Engineer: A methionine on a target helix sits in the middle of this site, with a leucine one turn along and charged residues around the rim. The target is a bacterial DUF5615 domain-containing protein, and the binder is a 63-residue helical minibinder.

Target sequence: MTDIKLLADMNISPQTVTALQQQGLDIIRVSEVMDGTASDLEILEFARQENRVIVTQDLDFSMLLALGGYNKPSLITLRLSLTDPNIVTQKLIDTIPQVEQILTEGGAVTIEDASVRTRRLPMR

Starting binder: MSYYEIQREKAAGMSKEERVDFGAALYAKKKGLSPSERKEIEDKLRKLSPEDVYDFIDDLLAQ

Structure prediction before any mutation:
């Protein structure tokens, strides 16, 4: 059983969030905890404070982590050619156990069609 | 080759200093930053390894 807590950006389908919750993962959506005008930096700060890993299909969070030199929150970015919720869900189920330690310690994980790349935080 | 692939290969051949300039220019254009804000991005990118600056550029080009 993983102790990882997740925060899903709004570009992650509600179907994926529900499916991961049914697998026993602690995942919530940004809309559940912040209003729709929250900036990416506000989302980052919330995730850091709550020790949640951000899950997103947007590359902006990775760039903000690099620019800010942050050691948390950890980040999962999906760079998939197909963004069908079932595909995204399966990629997350398969990948999270493989990267649990780096996500716990502070890391940025990029999930691509055929590979998983990891970078320790802070990016340096 | 696509525009993305051409620019990515160009960036791969750059020195770190060239990558910092290229990445800051791309980011500033995308975000509509002032010259002083672009300078701040350059300074932040300069703290990264050449590989991390390349990855930053790759993310920008992929969007």
């Amino acid at each position: 059983m993983t102790d990882i807590k997740l925060l899903a950006d709004m570009n992650i389908s509600p179907q994926t969030v529900t499916a991961l919750q049914q697998q026993g993962l602690d995942i919530i959506r940004v809309s559940e905890v912040m209003d729709g005008t929250a900036s990416d930096l506000e989302i980052l700060e919330f995730a850091r404070q709550e020790n949640r890993v951000i899950v997103t299909q947007d590359l902006d969070f990775s760039m903000l982590l690099a620019l800010g030199g942050y050691n948390k929150p950890s980040l999962i970015t999906l760079r998939l050619s197909l963004t069908d919720p079932n595909i995204v869900t399966q990629k997350l189920i398969d990948t999270i156990p493989q990267v649990e330690q780096i996500l716990t310690e502070g890391g940025a994980v990029t999930i691509e069609d055929a590979s998983v790349r990891t970078r320790r935080l802070p990016m340096r | 080759m696509s525009y993305y692939e051409i620019q990515r290969e160009k960036a791969a051949g750059m020195s770190k200093e060239e990558r910092v300039d290229f990445g800051a220019a791309l980011y500033a254009k995308k975000k509509g930053l002032s010259p002083s804000e672009r300078k701040e991005i350059e300074d932040k990118l300069r703290k990264l390894s050449p590989e991390d600056v390349y990855d930053f550029i790759d993310d920008l080009l992929a969007q």

Analyst: The structures and binding effects here may be plausible, but all are predicted rather than measured. Each variant is built on the best design so far and compared with it.

Engineer: What does Q7M do? That glutamine, in binder helix 1, has no lasting contact with the target.

Analyst: Computed binding goes down, and the variant has no reliable placement on the target. The contacts don't explain why. Q7 stays.

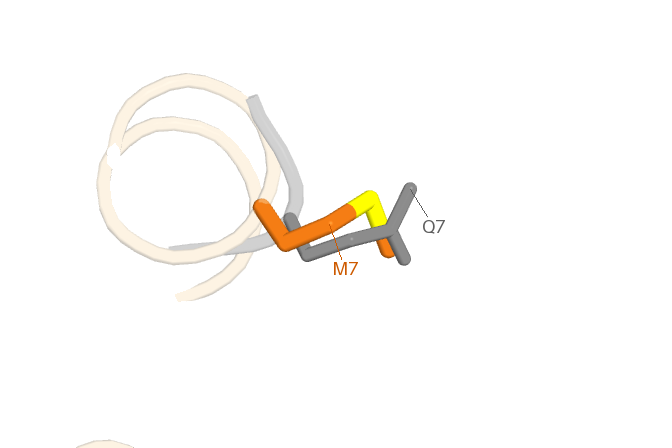
Q7M, with the old side chain gray and the new one orange; target residues, blue in other close-ups, are too distant to appear. In every panel, a dashed line is a polar contact in that particular model; the text follows the consensus of the predictions, so the two can differ.

Engineer: Binder Y27, in helix 2, rests against target M63 and L67. What about Y27F?

Analyst: It comes out far behind in the prediction, with no dependable binding mode. Only the hydroxyl is removed, so that group seems to matter, though the packing contacts don't show how. Y27 is kept.

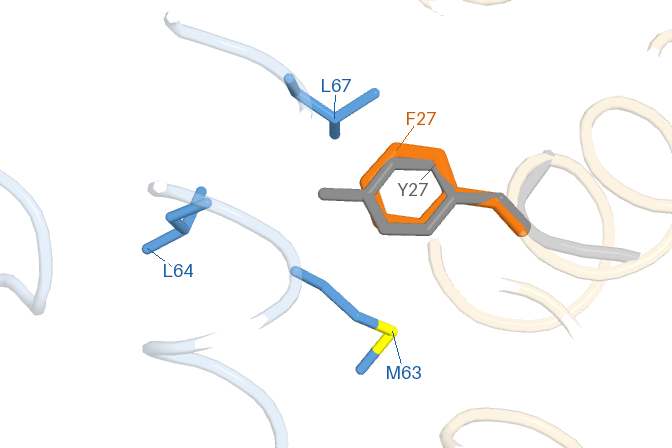
Y27F overlaid on the earlier pose, beside target M63, L64 and L67.

Engineer: The binder's terminal Q63 hydrogen-bonds to target D58 and D60 and touches target L59. How does Q63L fare?

Analyst: It is expected to be a much weaker binder and is dropped. Its placement is uncertain, plausibly because leucine cannot donate the amide's hydrogen bonds to this acidic loop.

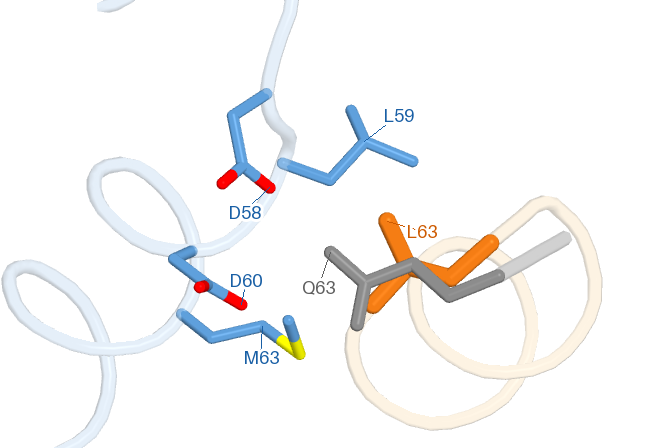
Q63L with target D58, L59, D60 and M63.

Engineer: And D43E, at a helix 3 position with no consistent target contact?

Analyst: Computed binding is essentially unchanged. Glutamate keeps the charge and also finds no regular partner, which probably explains the tie. D43 remains.

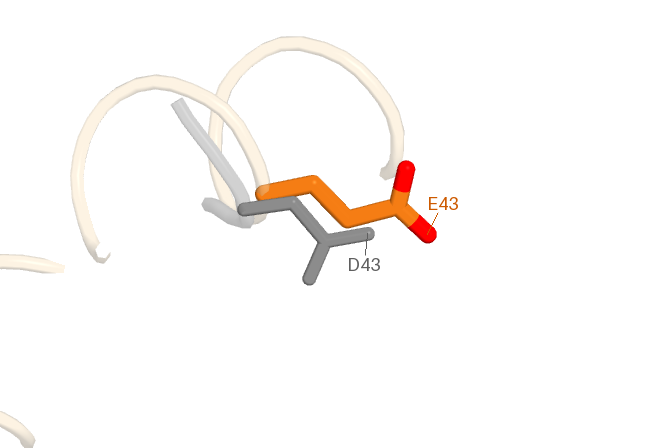
D43E, with no target residue near enough to show.

Engineer: F56S+D58N+D59N changes helix 4. Binder F56 lies against target M63 and L67, binder D58 forms a salt bridge with target R79, and binder D59 hydrogen-bonds to target S62 while touching M63. What happens?

Analyst: The combination is predicted to diminish binding sharply, and no clear arrangement emerges. Losing the aromatic cover over the hydrophobic patch could be responsible, as could losing the negative charges. None of these substitutions is kept.

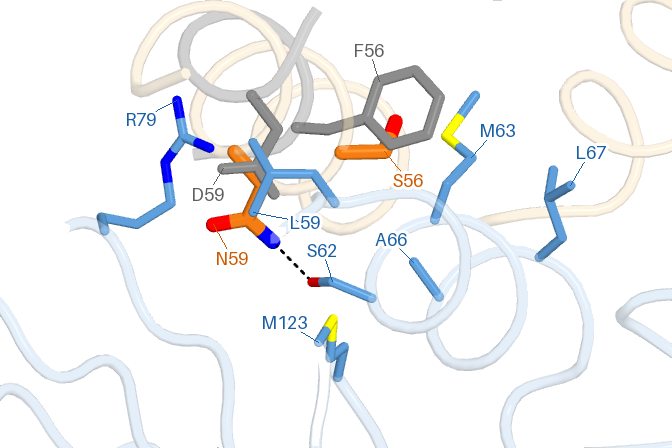
D59N and F56S, with target residues including S62, M63, L67 and R79.

Engineer: What if D59I alone replaces that aspartate beside target S62 and M63?

Analyst: Computed binding goes down steeply, leaving the pose unresolved, so D59 stays. Isoleucine has no polar group to offer S62, and its branching next to the backbone may fit poorly here.

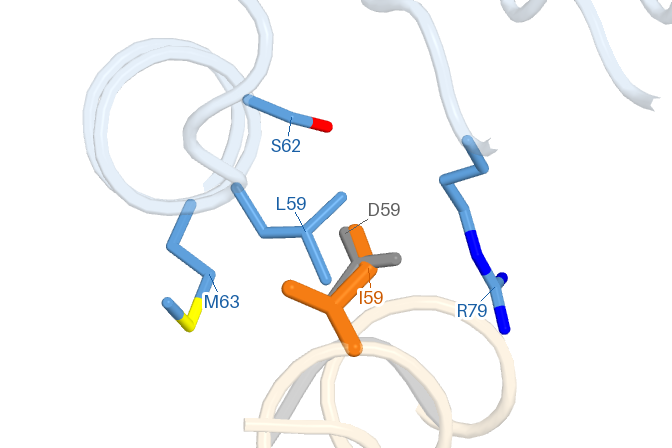
D59I overlaid on the earlier pose, near target L59, S62, M63 and R79.

Engineer: Binder D52, in helix 4, makes a salt bridge with target R119, touches M123 and hydrogen-bonds to the R124 backbone. What does D52Y do?

Analyst: It is predicted to boost binding greatly and becomes the best design so far. Tyrosine lies against all three target residues, and binder D59 gains a salt bridge with target R79. Methionine and the long stems of arginines offer nonpolar surface, which a ring probably covers better than a short carboxylate.

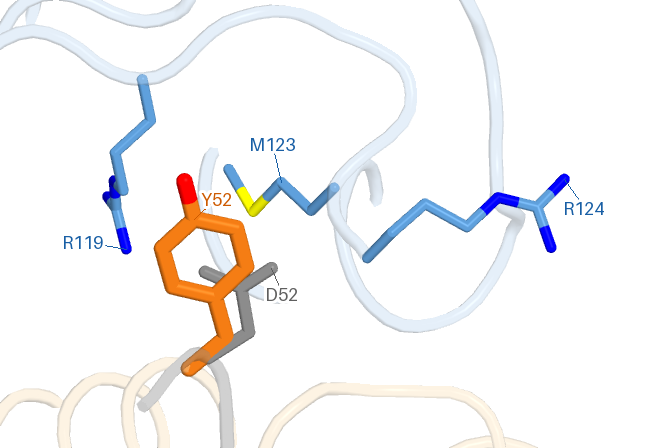
D52Y with target R119, M123 and R124.

Engineer: Binder L60, also in helix 4, leans on target M63. How about L60A?

Analyst: That comes out ahead in the prediction and is carried forward. Alanine only grazes M63. The smaller side chain may relieve crowding around the methionine while still favoring a helix.

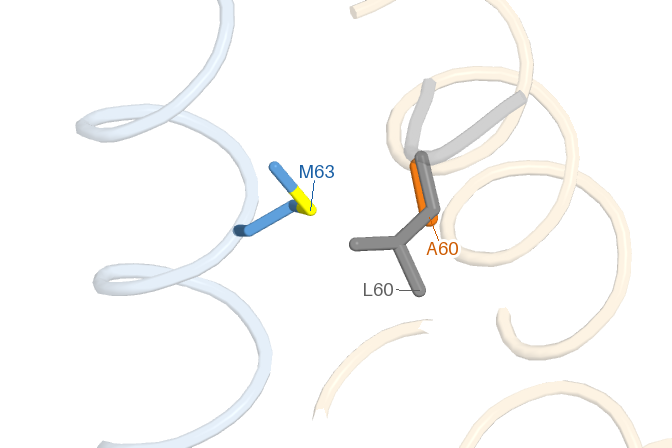
L60A beside target M63.

Engineer: Binder Q63 now touches target L59 and hydrogen-bonds to the target's D60 side chain and L59 and D60 backbone. What follows from Q63H?

Analyst: A much weaker binder is expected, so glutamine stays. Histidine bonds to target D58 instead, while binder K30 gains contact with target M63. The rigid ring probably cannot reproduce glutamine's hydrogen-bond geometry.

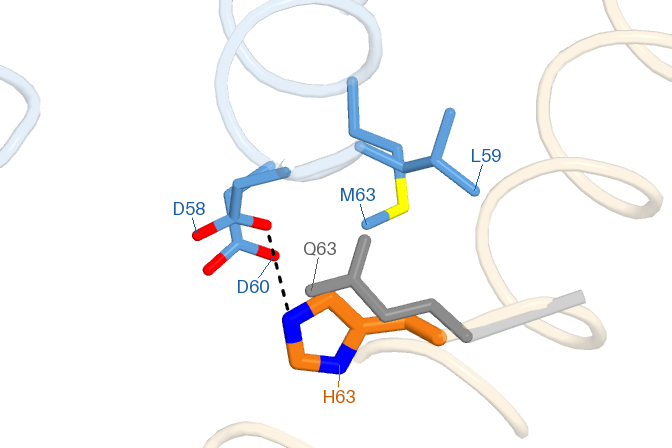
Q63H with target D58, L59, D60 and M63.

Engineer: Consider Y52I+D59Y+A62Q, all in helix 4. Binder Y52 covers target R119, M123 and R124. Binder D59 touches target L59 and M63 and bonds to S62, while binder A62 just brushes target L59 and R79.

Analyst: Computed binding goes up, making this the best design so far. I52 keeps the same partners, Y59 lies across target L59, S62 and M63, and Q62 meets L59 and hydrogen-bonds to R79. Binder L48 shifts from target M123 to A66, and binder S49 pairs backbone to backbone with target R124. Binder Y4 and D58 lose their links to R79. Broader coverage may outweigh those losses, but no single substitution can take the credit.

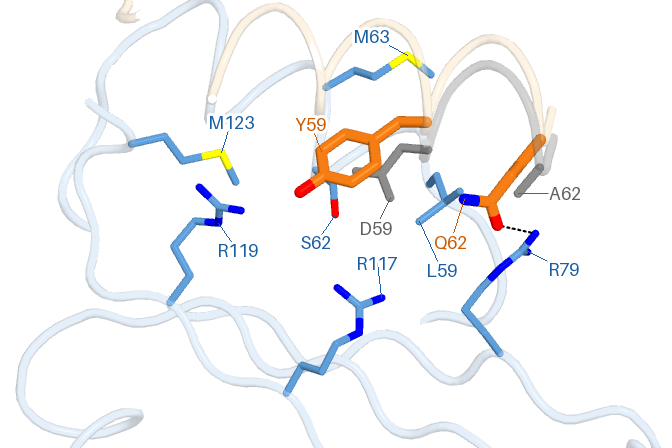
D59Y and A62Q, with target residues including L59, S62, M63 and R79.

Engineer: Binder D55, in helix 4, forms a salt bridge with target R119. What is the effect of D55R?

Analyst: It is predicted to diminish binding severely, with no trustworthy pose. Two positive side chains would replace an attractive pair, so repulsion is the likely cause. D55 is retained.

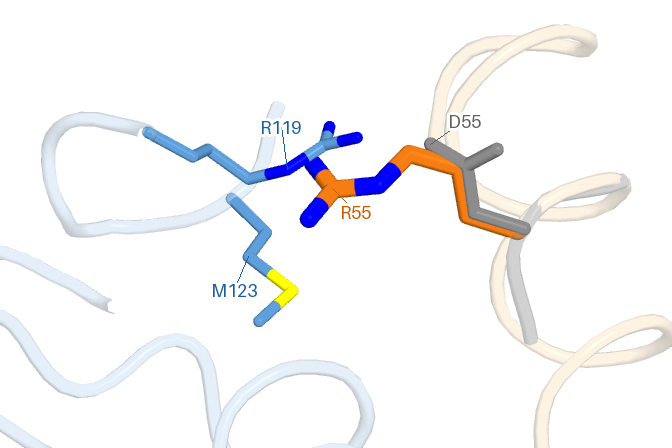
D55R overlaid on the earlier pose, near target R119 and M123.

Engineer: And K31D+S49P+A60I? Binder K31, in helix 2, pairs with the charge of target D60. Binder S49, in a loop, bonds to the target's R124 backbone, and binder A60 skims target M63.

Analyst: This variant comes out far behind in the prediction and is set aside, its placement uncertain. Aspartate could repel D60, proline lacks a backbone NH and restricts the loop, and isoleucine could crowd M63. Their effects can't be separated.

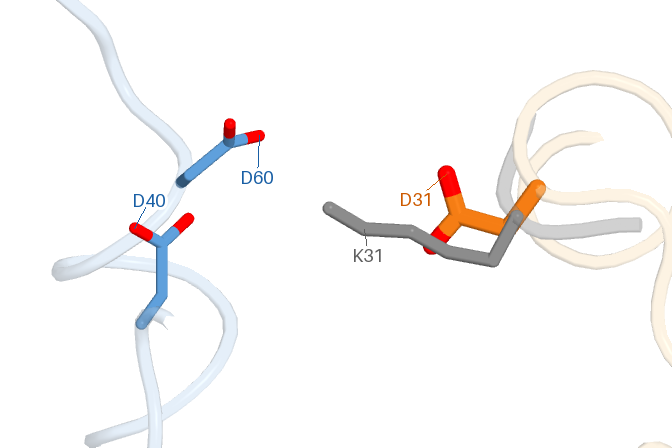
K31D overlaid on the earlier pose, with target D40 and D60.

Engineer: What about I52F+Y59D+A60L? Binder I52 sits against target R119, M123 and R124, binder Y59 spans target L59, S62 and M63, and binder A60 hardly reaches M63.

Analyst: Computed binding goes down a long way, with no convincing pose, so none is adopted. Restoring leucine reverses a substitution that helped by itself, which may contribute, but the other two could also matter.

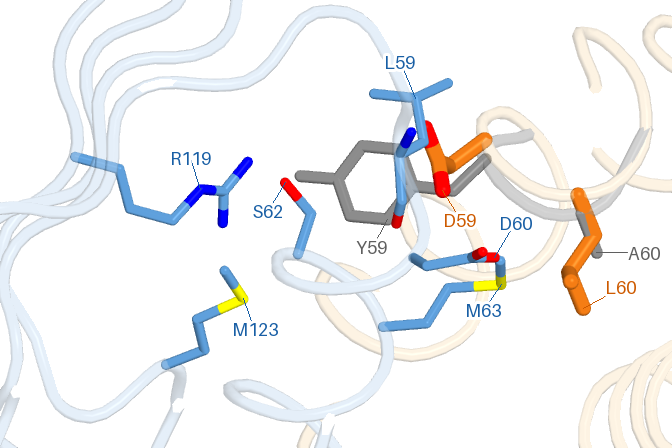
Y59D and A60L overlaid on the earlier pose, with target residues including L59, S62 and M63.

Engineer: How does Y59N compare, replacing only the ring over target L59, S62 and M63?

Analyst: It comes out about level in the prediction, and Y59 stays. Asparagine still touches L59 and M63 and hydrogen-bonds to S62, which may compensate for its smaller surface.

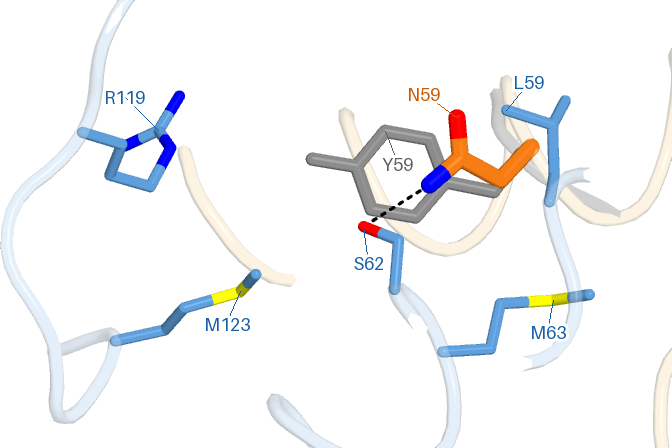
Y59N with target residues including L59, S62 and M63.

Engineer: Binder Q63 currently touches target L59 and hydrogen-bonds to target D60. What does Q63M give?

Analyst: It is expected to be a far weaker binder and is not kept. The new side chain settles against the target's M63, giving up both earlier contacts. As with leucine and histidine, the likely problem is losing the amide's fit to D60.

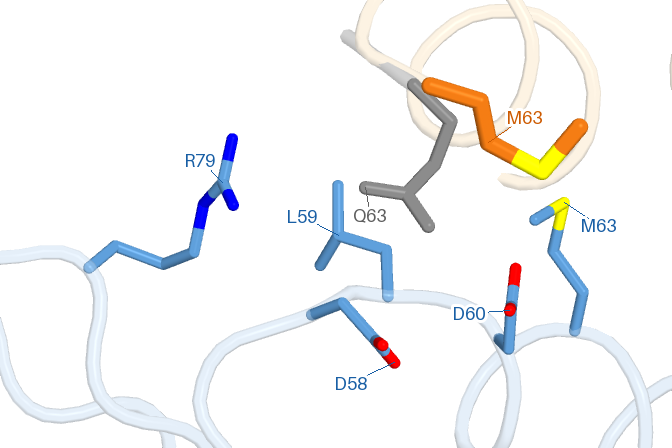
Q63M with target D58, L59, D60, M63 and R79.

Engineer: Binder K44, in helix 3, lies along target L67. And K44R?

Analyst: Predicted binding holds about steady, so K44 remains. Arginine keeps that contact and adds a hydrogen bond to the L67 backbone, perhaps worth little in competition with water.

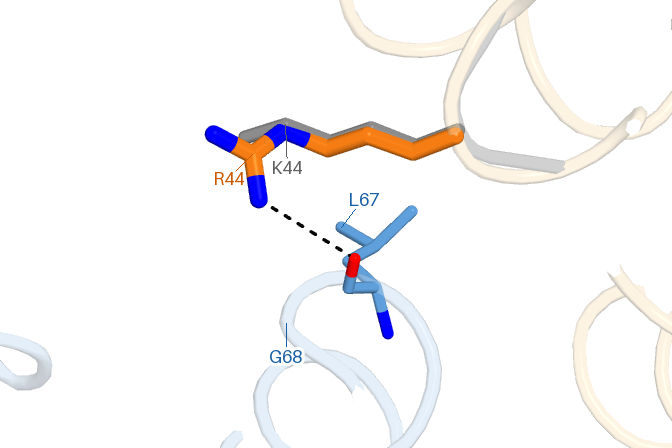
K44R beside target L67 and G68.

Engineer: Binder K10, in helix 1, has no persistent target contact. What happens with K10I?

Analyst: Computed binding goes down heavily and the pose becomes uncertain, so K10 stays. Interface contacts offer no explanation, though an effect on the binder's own fold is possible.

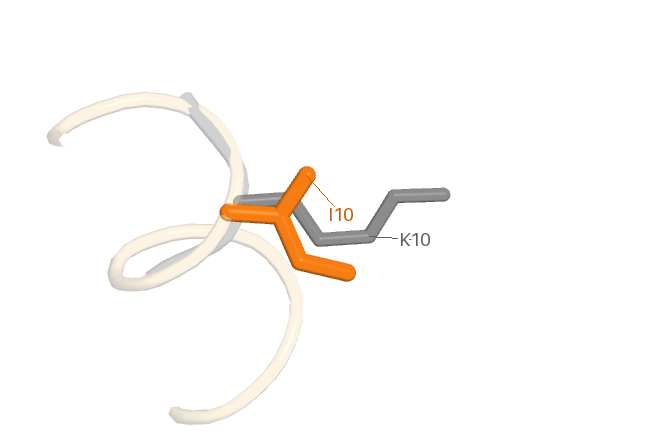
K10I overlaid on the earlier pose, with no target residue close enough to show.

Engineer: Which design is best overall?

Analyst: The one carrying D52I+D59Y+L60A+A62Q relative to the start. It comes out far ahead of the start in the prediction, with a confidently modelled interface.

Its sequence: MSYYEIQREKAAGMSKEERVDFGAALYAKKKGLSPSERKEIEDKLRKLSPEIVYDFIDYALQQ

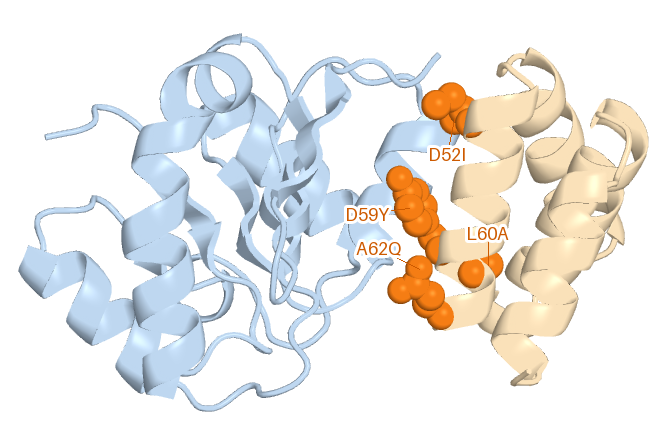
The whole final complex, with the target pale blue, the binder pale orange and side chains that differ from the start as orange spheres.

Engineer: So what does this target want from a binder?

Analyst: The predictions favor a hydrophobic center, with binder Y27 and F56 over target M63 and L67, and binder I41, K44 and L45 around L67. Position 27 prefers tyrosine to phenylalanine, and position 60 prefers alanine to leucine. At binder position 52, they favor a side chain such as tyrosine or isoleucine against target R119, M123 and R124. Position 59 accepts tyrosine or asparagine about equally.

Around the rim, they favor matched polar partners, especially binder D55 with target R119 and binder Q63 with target D60. The best design also links binder K31, S49 and Q62 to target D60, the R124 backbone and R79, respectively, though no variant isolates those contributions.

The predictions argue against arginine at binder position 55, isoleucine at 59, and leucine, histidine or methionine at 63. They also disfavor the hydrophobic substitutions Q7M and K10I, even though neither original residue steadily touches the target.